Design review: a minibinder against PTS sugar transporter subunit IIA

Target, from an Acidobacteriota bacterium (possibly one domain of the protein): MRLANLTHPELIFPHLAGSDRPTVLRAFADRLAEVSPVADAEDLYRRLCEREDLSSTGIGSGVAIPHCKMNGLSEVVVAIGLCEHPVDFDADDGEPVDLLFLLVSPEDAPAEHLQSLSAISKWVKANQHVEKIRQLDDAESIYELLERETD

Starting binder, 82 residues: MKDDFLERIERMFERFMRRMSPEGQKEIEEYMRVLRQMARDGDLEAAKIVLKIFLRDLFKEDPGYAREDREEFEDFFKDLAD

The two are predicted to dock like this:
């Protein structure tokens, strides 16, 4: 499964606003609700914060994978955000986060959730992708990076 | 190290499964299937991410896991960081 098949240029937000974790998650939820059939932005924001408050989704090297489950979805939604400013996410390595992979799943699709998490994780750890994506500043060029020959 | 990683994961999941509903057991088996495949494919660092997020989600969803299981998990991740 390829990460490029799970997302779309409209789901890529290269200039995500916010100076702290809650405001970045709010901005991300607001942007996603404009282009996706997810529930309203407030419900998404609340679920993302509830998940994040229990344990950080920051996985190191400036990357976090905020995620939650929502009713009413028919399929997994993957969105990508690059923060205008790195923010504290209480990440495993103590570094601030500037790259977010948002994963929103139907409550009854654990296999799709897991497959999507696997695709994100493989992409993040391969071919210096995290270093390369930080040099890009628009959704189309970021999506082109996802489409390159890597799994 | 690959064999040790999977063996430790399998022992941990076997303990979790003994306490779970049939639905929970299926979810654990799916995670283990994916982790084994990622390890066979050489994606060990990505497998560590998947495992970490899954276990953090699991402790959120089922607070009945013992303190000792959580401590073993944290010790395991300290070893993986090396």
């Amino acid at each position: 499964m390829r990460l490029a098949n799970l997302t779309h240029p409209e789901l890529i937000f290269p200039h995500l606003a916010g100076s702290d974790r809650p405001t970045v998650l709010r901005a991300f939820a607001d942007r996603l609700a404009e282009v996706s059939p997810v529930a309203d932005a407030e419900d998404l924001y609340r679920r993302l914060c509830e998940r994040e408050d229990l344990s950080s989704t920051g996985i190191g090297s400036g990357v976090a994978i905020p995620h939650c489950k929502m009713n009413g979805l028919s399929e997994v939604v993957v969105a990508i955000g690059l923060c205008e400013h790195p923010v504290d996410f209480d990440a495993d390595d103590g570094e601030p986060v500037d790259l977010l992979f948002l994963l929103v799943s139907p409550e009854d699709a654990p296999a799709e959730h897991l497959q999507s998490l696997s695709a994100i994780s493989k992409w993040v750890k391969a071919n210096q992708h995290v270093e390369k994506i930080r040099q890009l500043d628009d959704a189309e060029s970021i999506y082109e990076l996802l489409e390159r020959e890597t799994d | 190290m690959k064999d040790d990683f999977l063996e430790r994961i399998e022992r941990m999941f076997e303990r979790f499964m003994r306490r779970m509903s049939p639905e929970g057991q299926k979810e654990i088996e799916e995670y283990m299937r994916v982790l084994r495949q990622m390890a066979r494919d050489g994606d060990l660092e990505a497998a560590k991410i998947v495992l970490k997020i899954f276990l953090r989600d699991l402790f959120k969803e089922d607070p009945g896991y013992a303190r000792e299981d959580r401590e073993e998990f944290e010790d395991f991740f300290k070893d993986l960081a090396d």

The site combined a target helix bearing L114, L117, S118, S121, K122 and K125 with a neighbouring patch around R51, L54, I59, H67 and D92. The binder met it with helices 2 and 3 and the loop between them. All structures and binding effects here, however plausible, were computed rather than measured. Every swap was in the binder, and each variant was built on and compared with the best design so far, called the reference.

1. D43N and I53K changed a loop residue resting on target K122 and a helix 3 residue packed against target H67 and L117. Predicted affinity fell sharply. No reliable pose emerged. A charge in the greasy site around position 53 may have been costly, though the swaps were not separated.

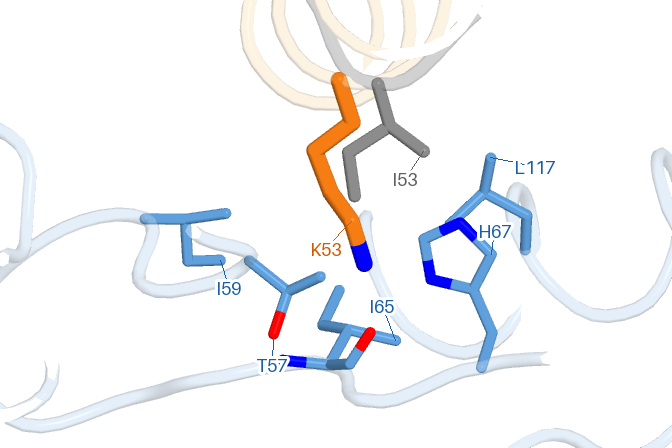
I53K, with the variant laid onto the earlier pose, showing the old side chain in gray, the new in orange, and target T57, I59, I65, H67 and L117 in blue. Throughout, dashed lines are the polar contacts of just the one model drawn; some don't hold up in repeat predictions, and the text doesn't count them.

2. E30K, D43L, A46L and I53F came together. E30 had grazed target L114, A46 had sat against target S121 and K122, and D43 and I53 retained their starting contacts. The modelled interface was far less stable. With no trustworthy pose, crowding by the larger L46 or F53 was only a guess.

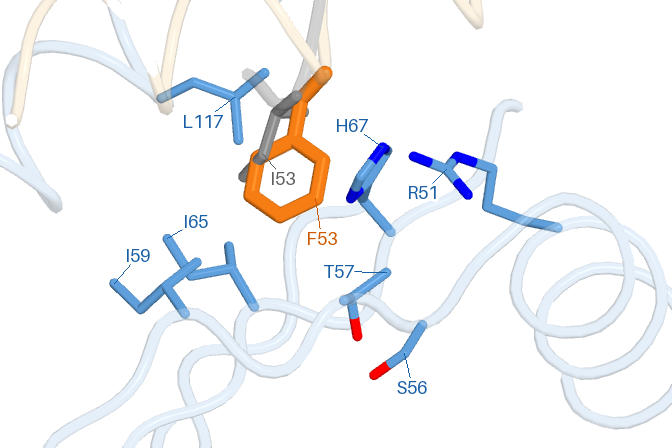
I53F beside target T57, I59, H67 and L117.

3. V34L lengthened a helix 2 residue packed on target L114, while A81M changed one with no steady contact. This variant was expected to bind about as well as the reference. L34 additionally reached target S118, without evident benefit, and the starting design stayed the reference.

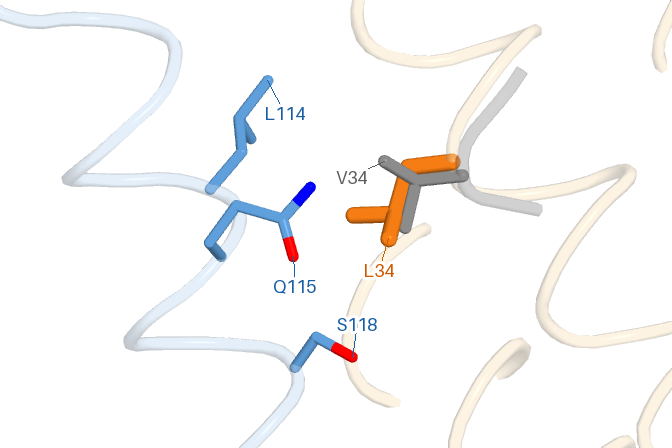
V34L beside target L114, Q115 and S118.

4. M1G joined V34L and A81M; of the old residues, only V34 had steadily touched the target, at L114. The computation left this binder better able to bind, and it became the reference. L34 again reached target S118. Only M1G distinguished it from variant 3, and G1 made no lasting contact, so the contacts did not explain the gain.

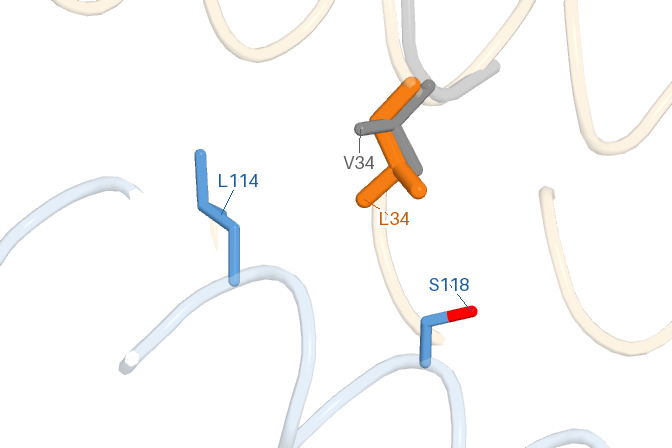
V34L beside target L114 and S118.

5. F54I and R56G altered helix 3, where F54 had packed on target L114, and R56 had lain against target S55 and formed a salt bridge with target D92. The predicted grip tightened, and both swaps were carried forward. The new residues only brushed the target, but binder K52 gained target I59, while I53 gained target T57 and a backbone hydrogen bond to target R51. Shedding bulk may have let the helix seat better, despite lost packing on target I65.

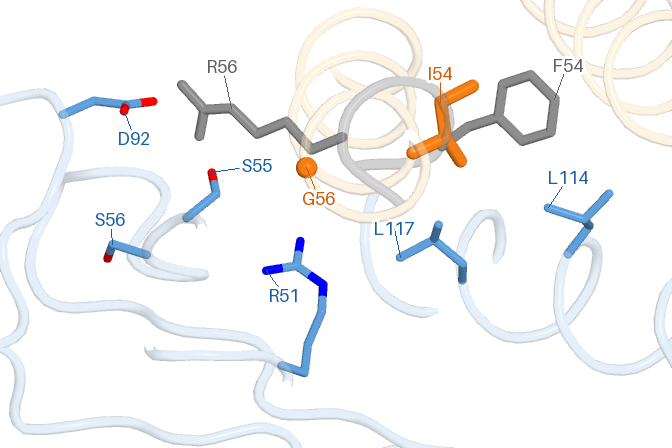
R56G and F54I among target R51, S55, D92, L114 and L117.

6. L34I, E45V, I53E and K60D were combined. L34 had touched target L114 and S118, E45 target K125, I53 target T57, I59, H67 and L117, and K60 target L54. Computed affinity dropped steeply. The pose shifted: E53 paired with target R51 and hydrogen-bonded to H67 and H113, but left I59 and L117, and binder A46 lost its packing. The new polar bonds apparently could not replace the hydrophobic fit.

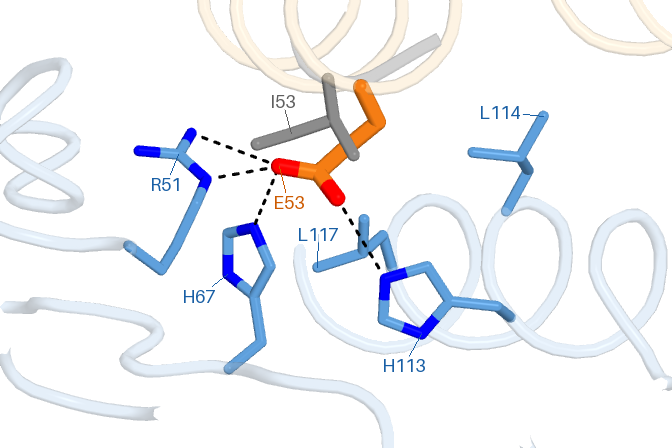
I53E, with the old binder laid onto the new pose, near target R51, H67, H113 and L117.

7. V50T, K52T, I54V and D57E all lay in helix 3. V50 had packed on target L117, and I54 had skimmed L114 and L117; K52 and D57 had formed salt bridges with target D92 and R51, respectively. The interface was predicted to be much less stable. T50 hydrogen-bonded to target S121 and E57 to H67 and H113, but both salt bridges and position 50's packing vanished, plausibly a poor trade.

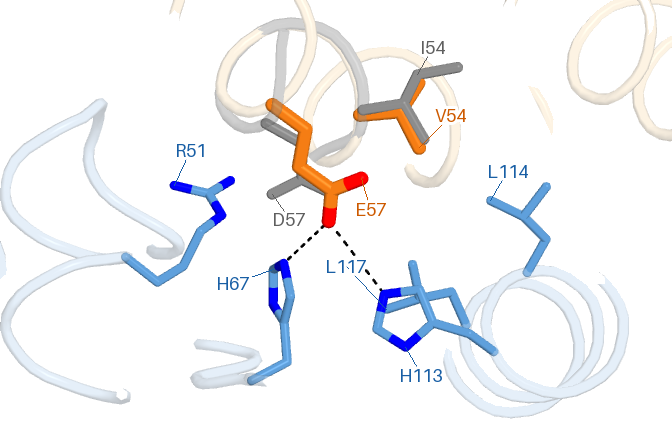
D57E and I54V among target R51, H67, H113, L114 and L117.

8. E30I, Y31R, D43L and V50L replaced residues near target L114 (E30 and Y31), K122 (D43) and L117 (V50). This variant was expected to bind less tightly than the reference. L50 reached target S118, while binder L34 and M38 lost it. The larger leucine may have displaced its neighbours, though removing the acid beside target K122 could also have mattered.

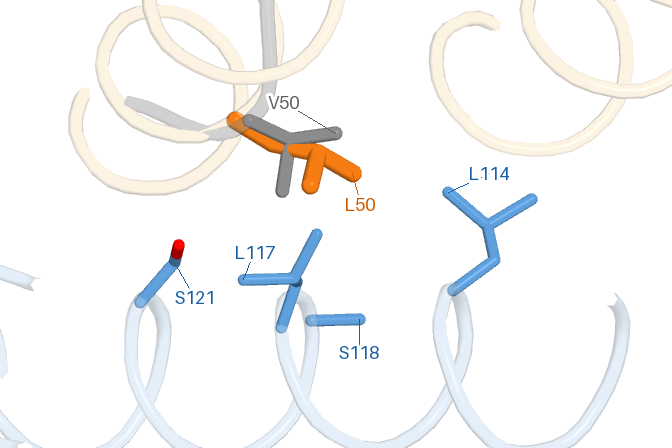
V50L beside target L114, L117, S118 and S121.

9. Q37N, K60D and F77Y changed, in turn, a residue without steady contact, one packed on target L54, and one grazing target D92. The binder was modelled as about equally able to bind, and the reference stood. D60 lay against target R51 and L54, and binder E61 gained a salt bridge to target K69. Position 60 seemed indifferent to charge reversal.

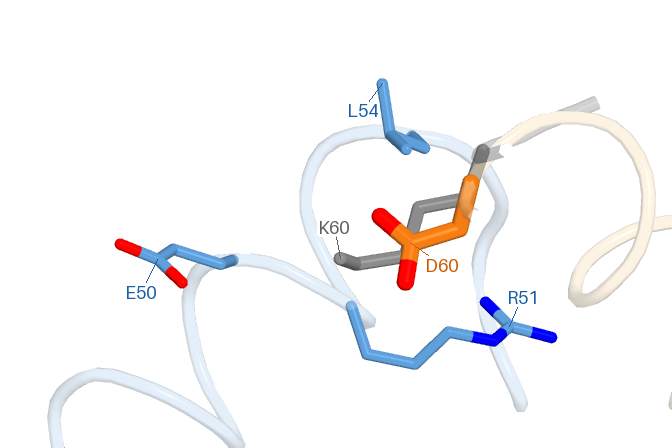
K60D beside target E50, R51 and L54.

10. E30G, Y31E and K60G replaced E30 and Y31, beside target L114, and K60, on target L54. The computed grip neither tightened nor loosened appreciably, so nothing was kept. E31 still packed on target L114 and the glycines made only glancing contact, suggesting that the old side chains had contributed little.

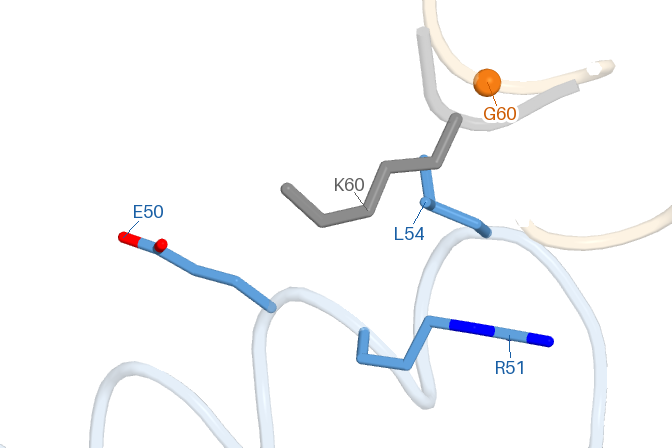
K60G beside target E50, R51 and L54.

11. Y31A removed the ring lying on target L114, while Q37K and F59Y changed residues with no steady contact. Predicted affinity stayed about level, leaving the reference in place. A31 scarcely reached target L114, but binder I54 now packed there, perhaps compensating.

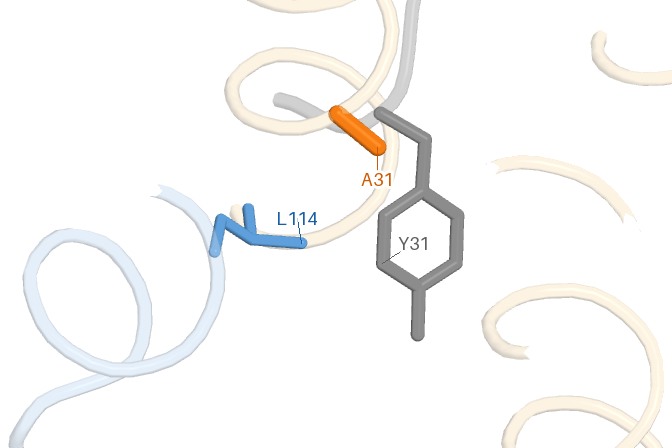
Y31A beside target L114.

12. D43Y, I53M and F59L were tried together. D43 had rested on target K122, I53 had packed among target T57, I59, H67 and L117, and binder F59 had made no steady contact. The modelled interface was about as stable as before, and the reference held. Y43 stayed on target K122, and L59 reached target L54. M53 kept its backbone bond and its packing except on target I59, so a flexible hydrophobic chain appeared acceptable there.

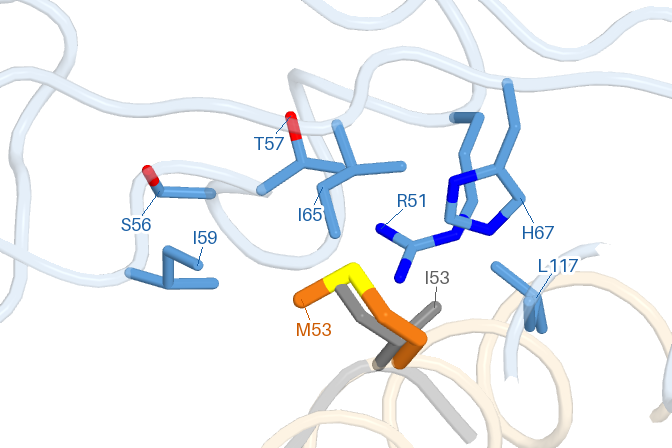
I53M among target R51, T57, I59, H67 and L117.

13. L34V, A46S and G56E altered residues against target L114 and S118 (L34), against S121 and K122 (A46), and just within reach of R51 and S55 (G56). This variant was expected to bind far less tightly. V34 lost target S118, S46 kept alanine's partners, and E56 packed on target S55. Binder K52 lost target I59 and I53 lost its backbone bond, both gains from variant 5, so a side chain at 56 may have obstructed close seating.

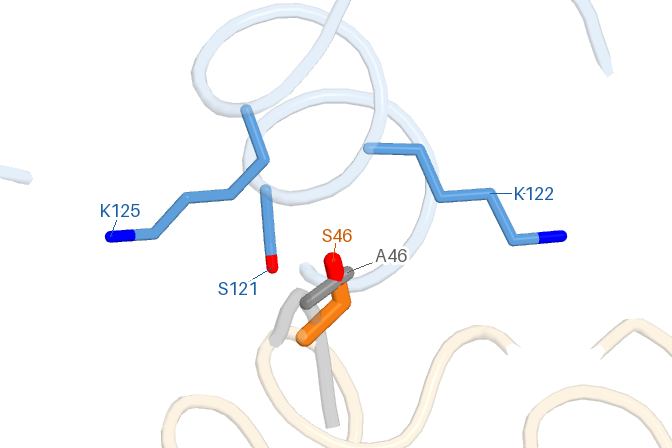
A46S beside target S121, K122 and K125.

14. L34M, D43L and D57E changed L34 on target L114 and S118, D43 on target K122, and D57, which had bonded to target R51 and H67. The binder was predicted to be less able to bind. M34 added target Q115, and L43 stayed on K122. As in variant 7, E57 reached target H113 and gave up the R51 salt bridge, suggesting that aspartate's shorter reach fitted better.

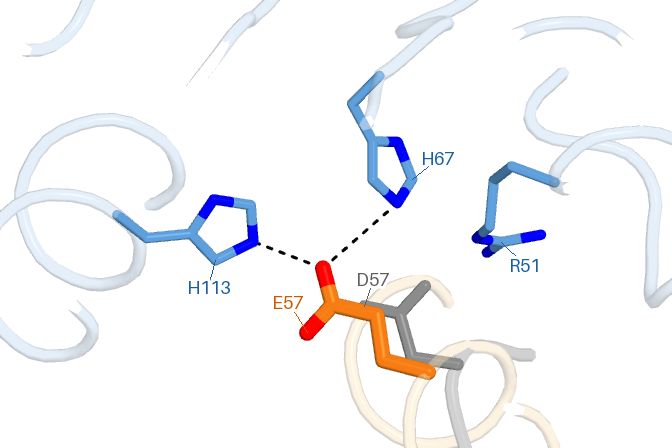
D57E beside target R51, H67 and H113.

15. E27H, E30L, K60Q and D82Q came together. E30 had grazed target L114 and K60 had packed on target L54; the others had lacked steady contacts. The modelled grip tightened, making this the reference. L30 packed on target P110, H27 brushed K69, and Q60 kept L54. The E61 salt bridge to target K69 returned, but it had also appeared without benefit in variants 9 and 12. The hydrophobic contact with proline was a plausible contributor, though no swap was isolated.

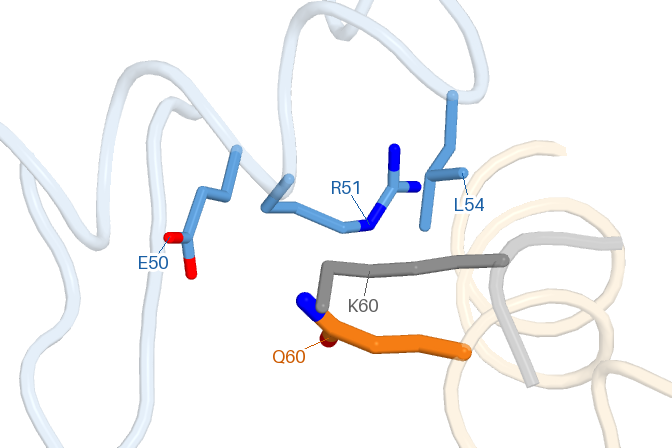
K60Q beside target E50, R51 and L54.

16. H27R, M38T, K52S and I54R replaced H27 near target K69, M38 on target S118, K52 on target I59 and D92, and I54 near target L114 and L117. Predicted affinity fell heavily. No dependable pose was found. An arginine facing leucines and the loss of the lysine that had paired with target D92 were both possible causes.

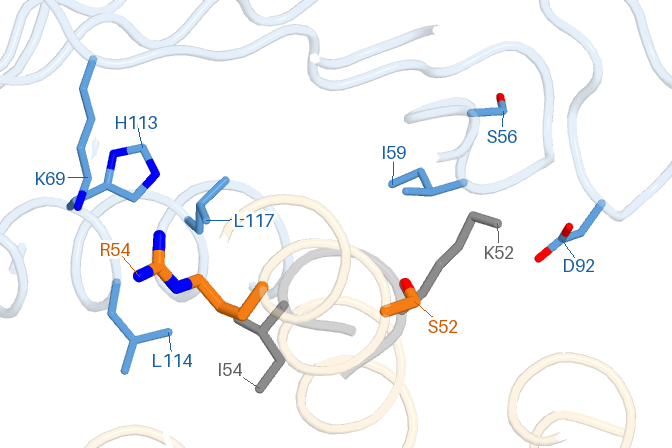
I54R and K52S among target I59, D92, L114 and L117.

17. D41E and A66R changed residues in helices 2 and 4 that had no steady target contact. The computed interface was about as stable as before, and neither swap was kept. E41 only skimmed target K122 and R66 made no lasting contact, consistent with peripheral positions.

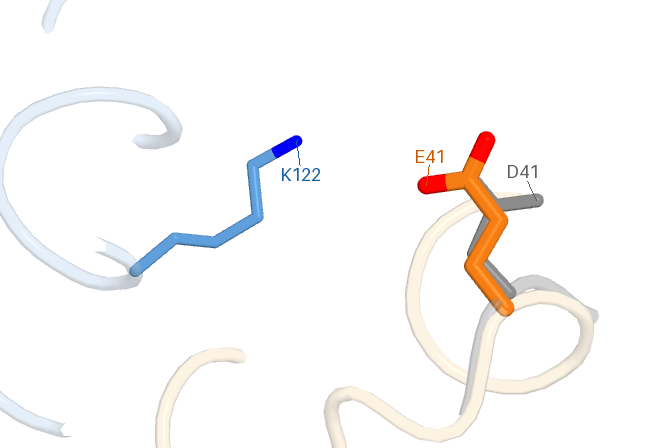
D41E beside target K122.

The best design overall was variant 15, carrying M1G, E27H, E30L, V34L, F54I, R56G, K60Q, A81M and D82Q. It had a confidently modelled interface and was predicted to bind far better than the start.

Final binder: GKDDFLERIERMFERFMRRMSPEGQKHIELYMRLLRQMARDGDLEAAKIVLKIILGDLFQEDPGYAREDREEFEDFFKDLMQ

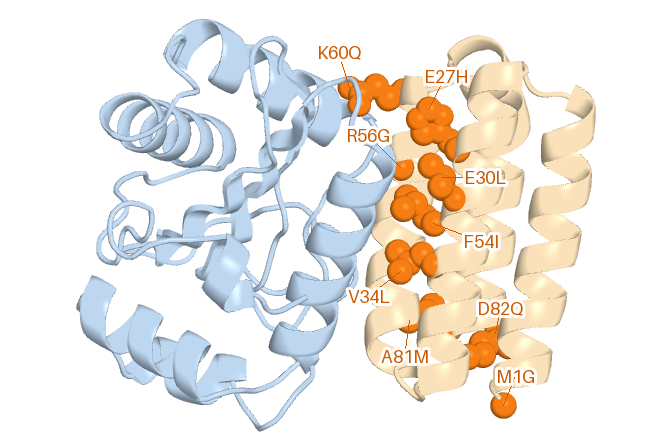
The final complex, with the target in pale blue, the binder in pale orange, and side chains differing from the start as orange spheres.

The predictions favored a hydrophobic core on binder helix 3: isoleucine or methionine at 53 against target T57, H67 and L117, valine at 50 on L117, I49 against I59, S121 and K125, and a small alanine at 46 against S121 and K122. They favored isoleucine at 54 together with glycine at 56, flanked by binder K52 pairing with target D92 and binder D57 with target R51 and H67. On helix 2, the best design placed leucines at 30 and 34, covering target P110, L114 and S118, with M38 also on S118. Binder positions 31, 37 and 60 tolerated varied chemistry.

The predictions disfavored variants with a charge or aromatic ring at 53, a charge at 54 or glutamate at 56, a shortened 52, a lengthened 57, leucine at 43, or larger or polar residues at 46 and 50. Those swaps always came with others, so each remained a suspect rather than a proven cause.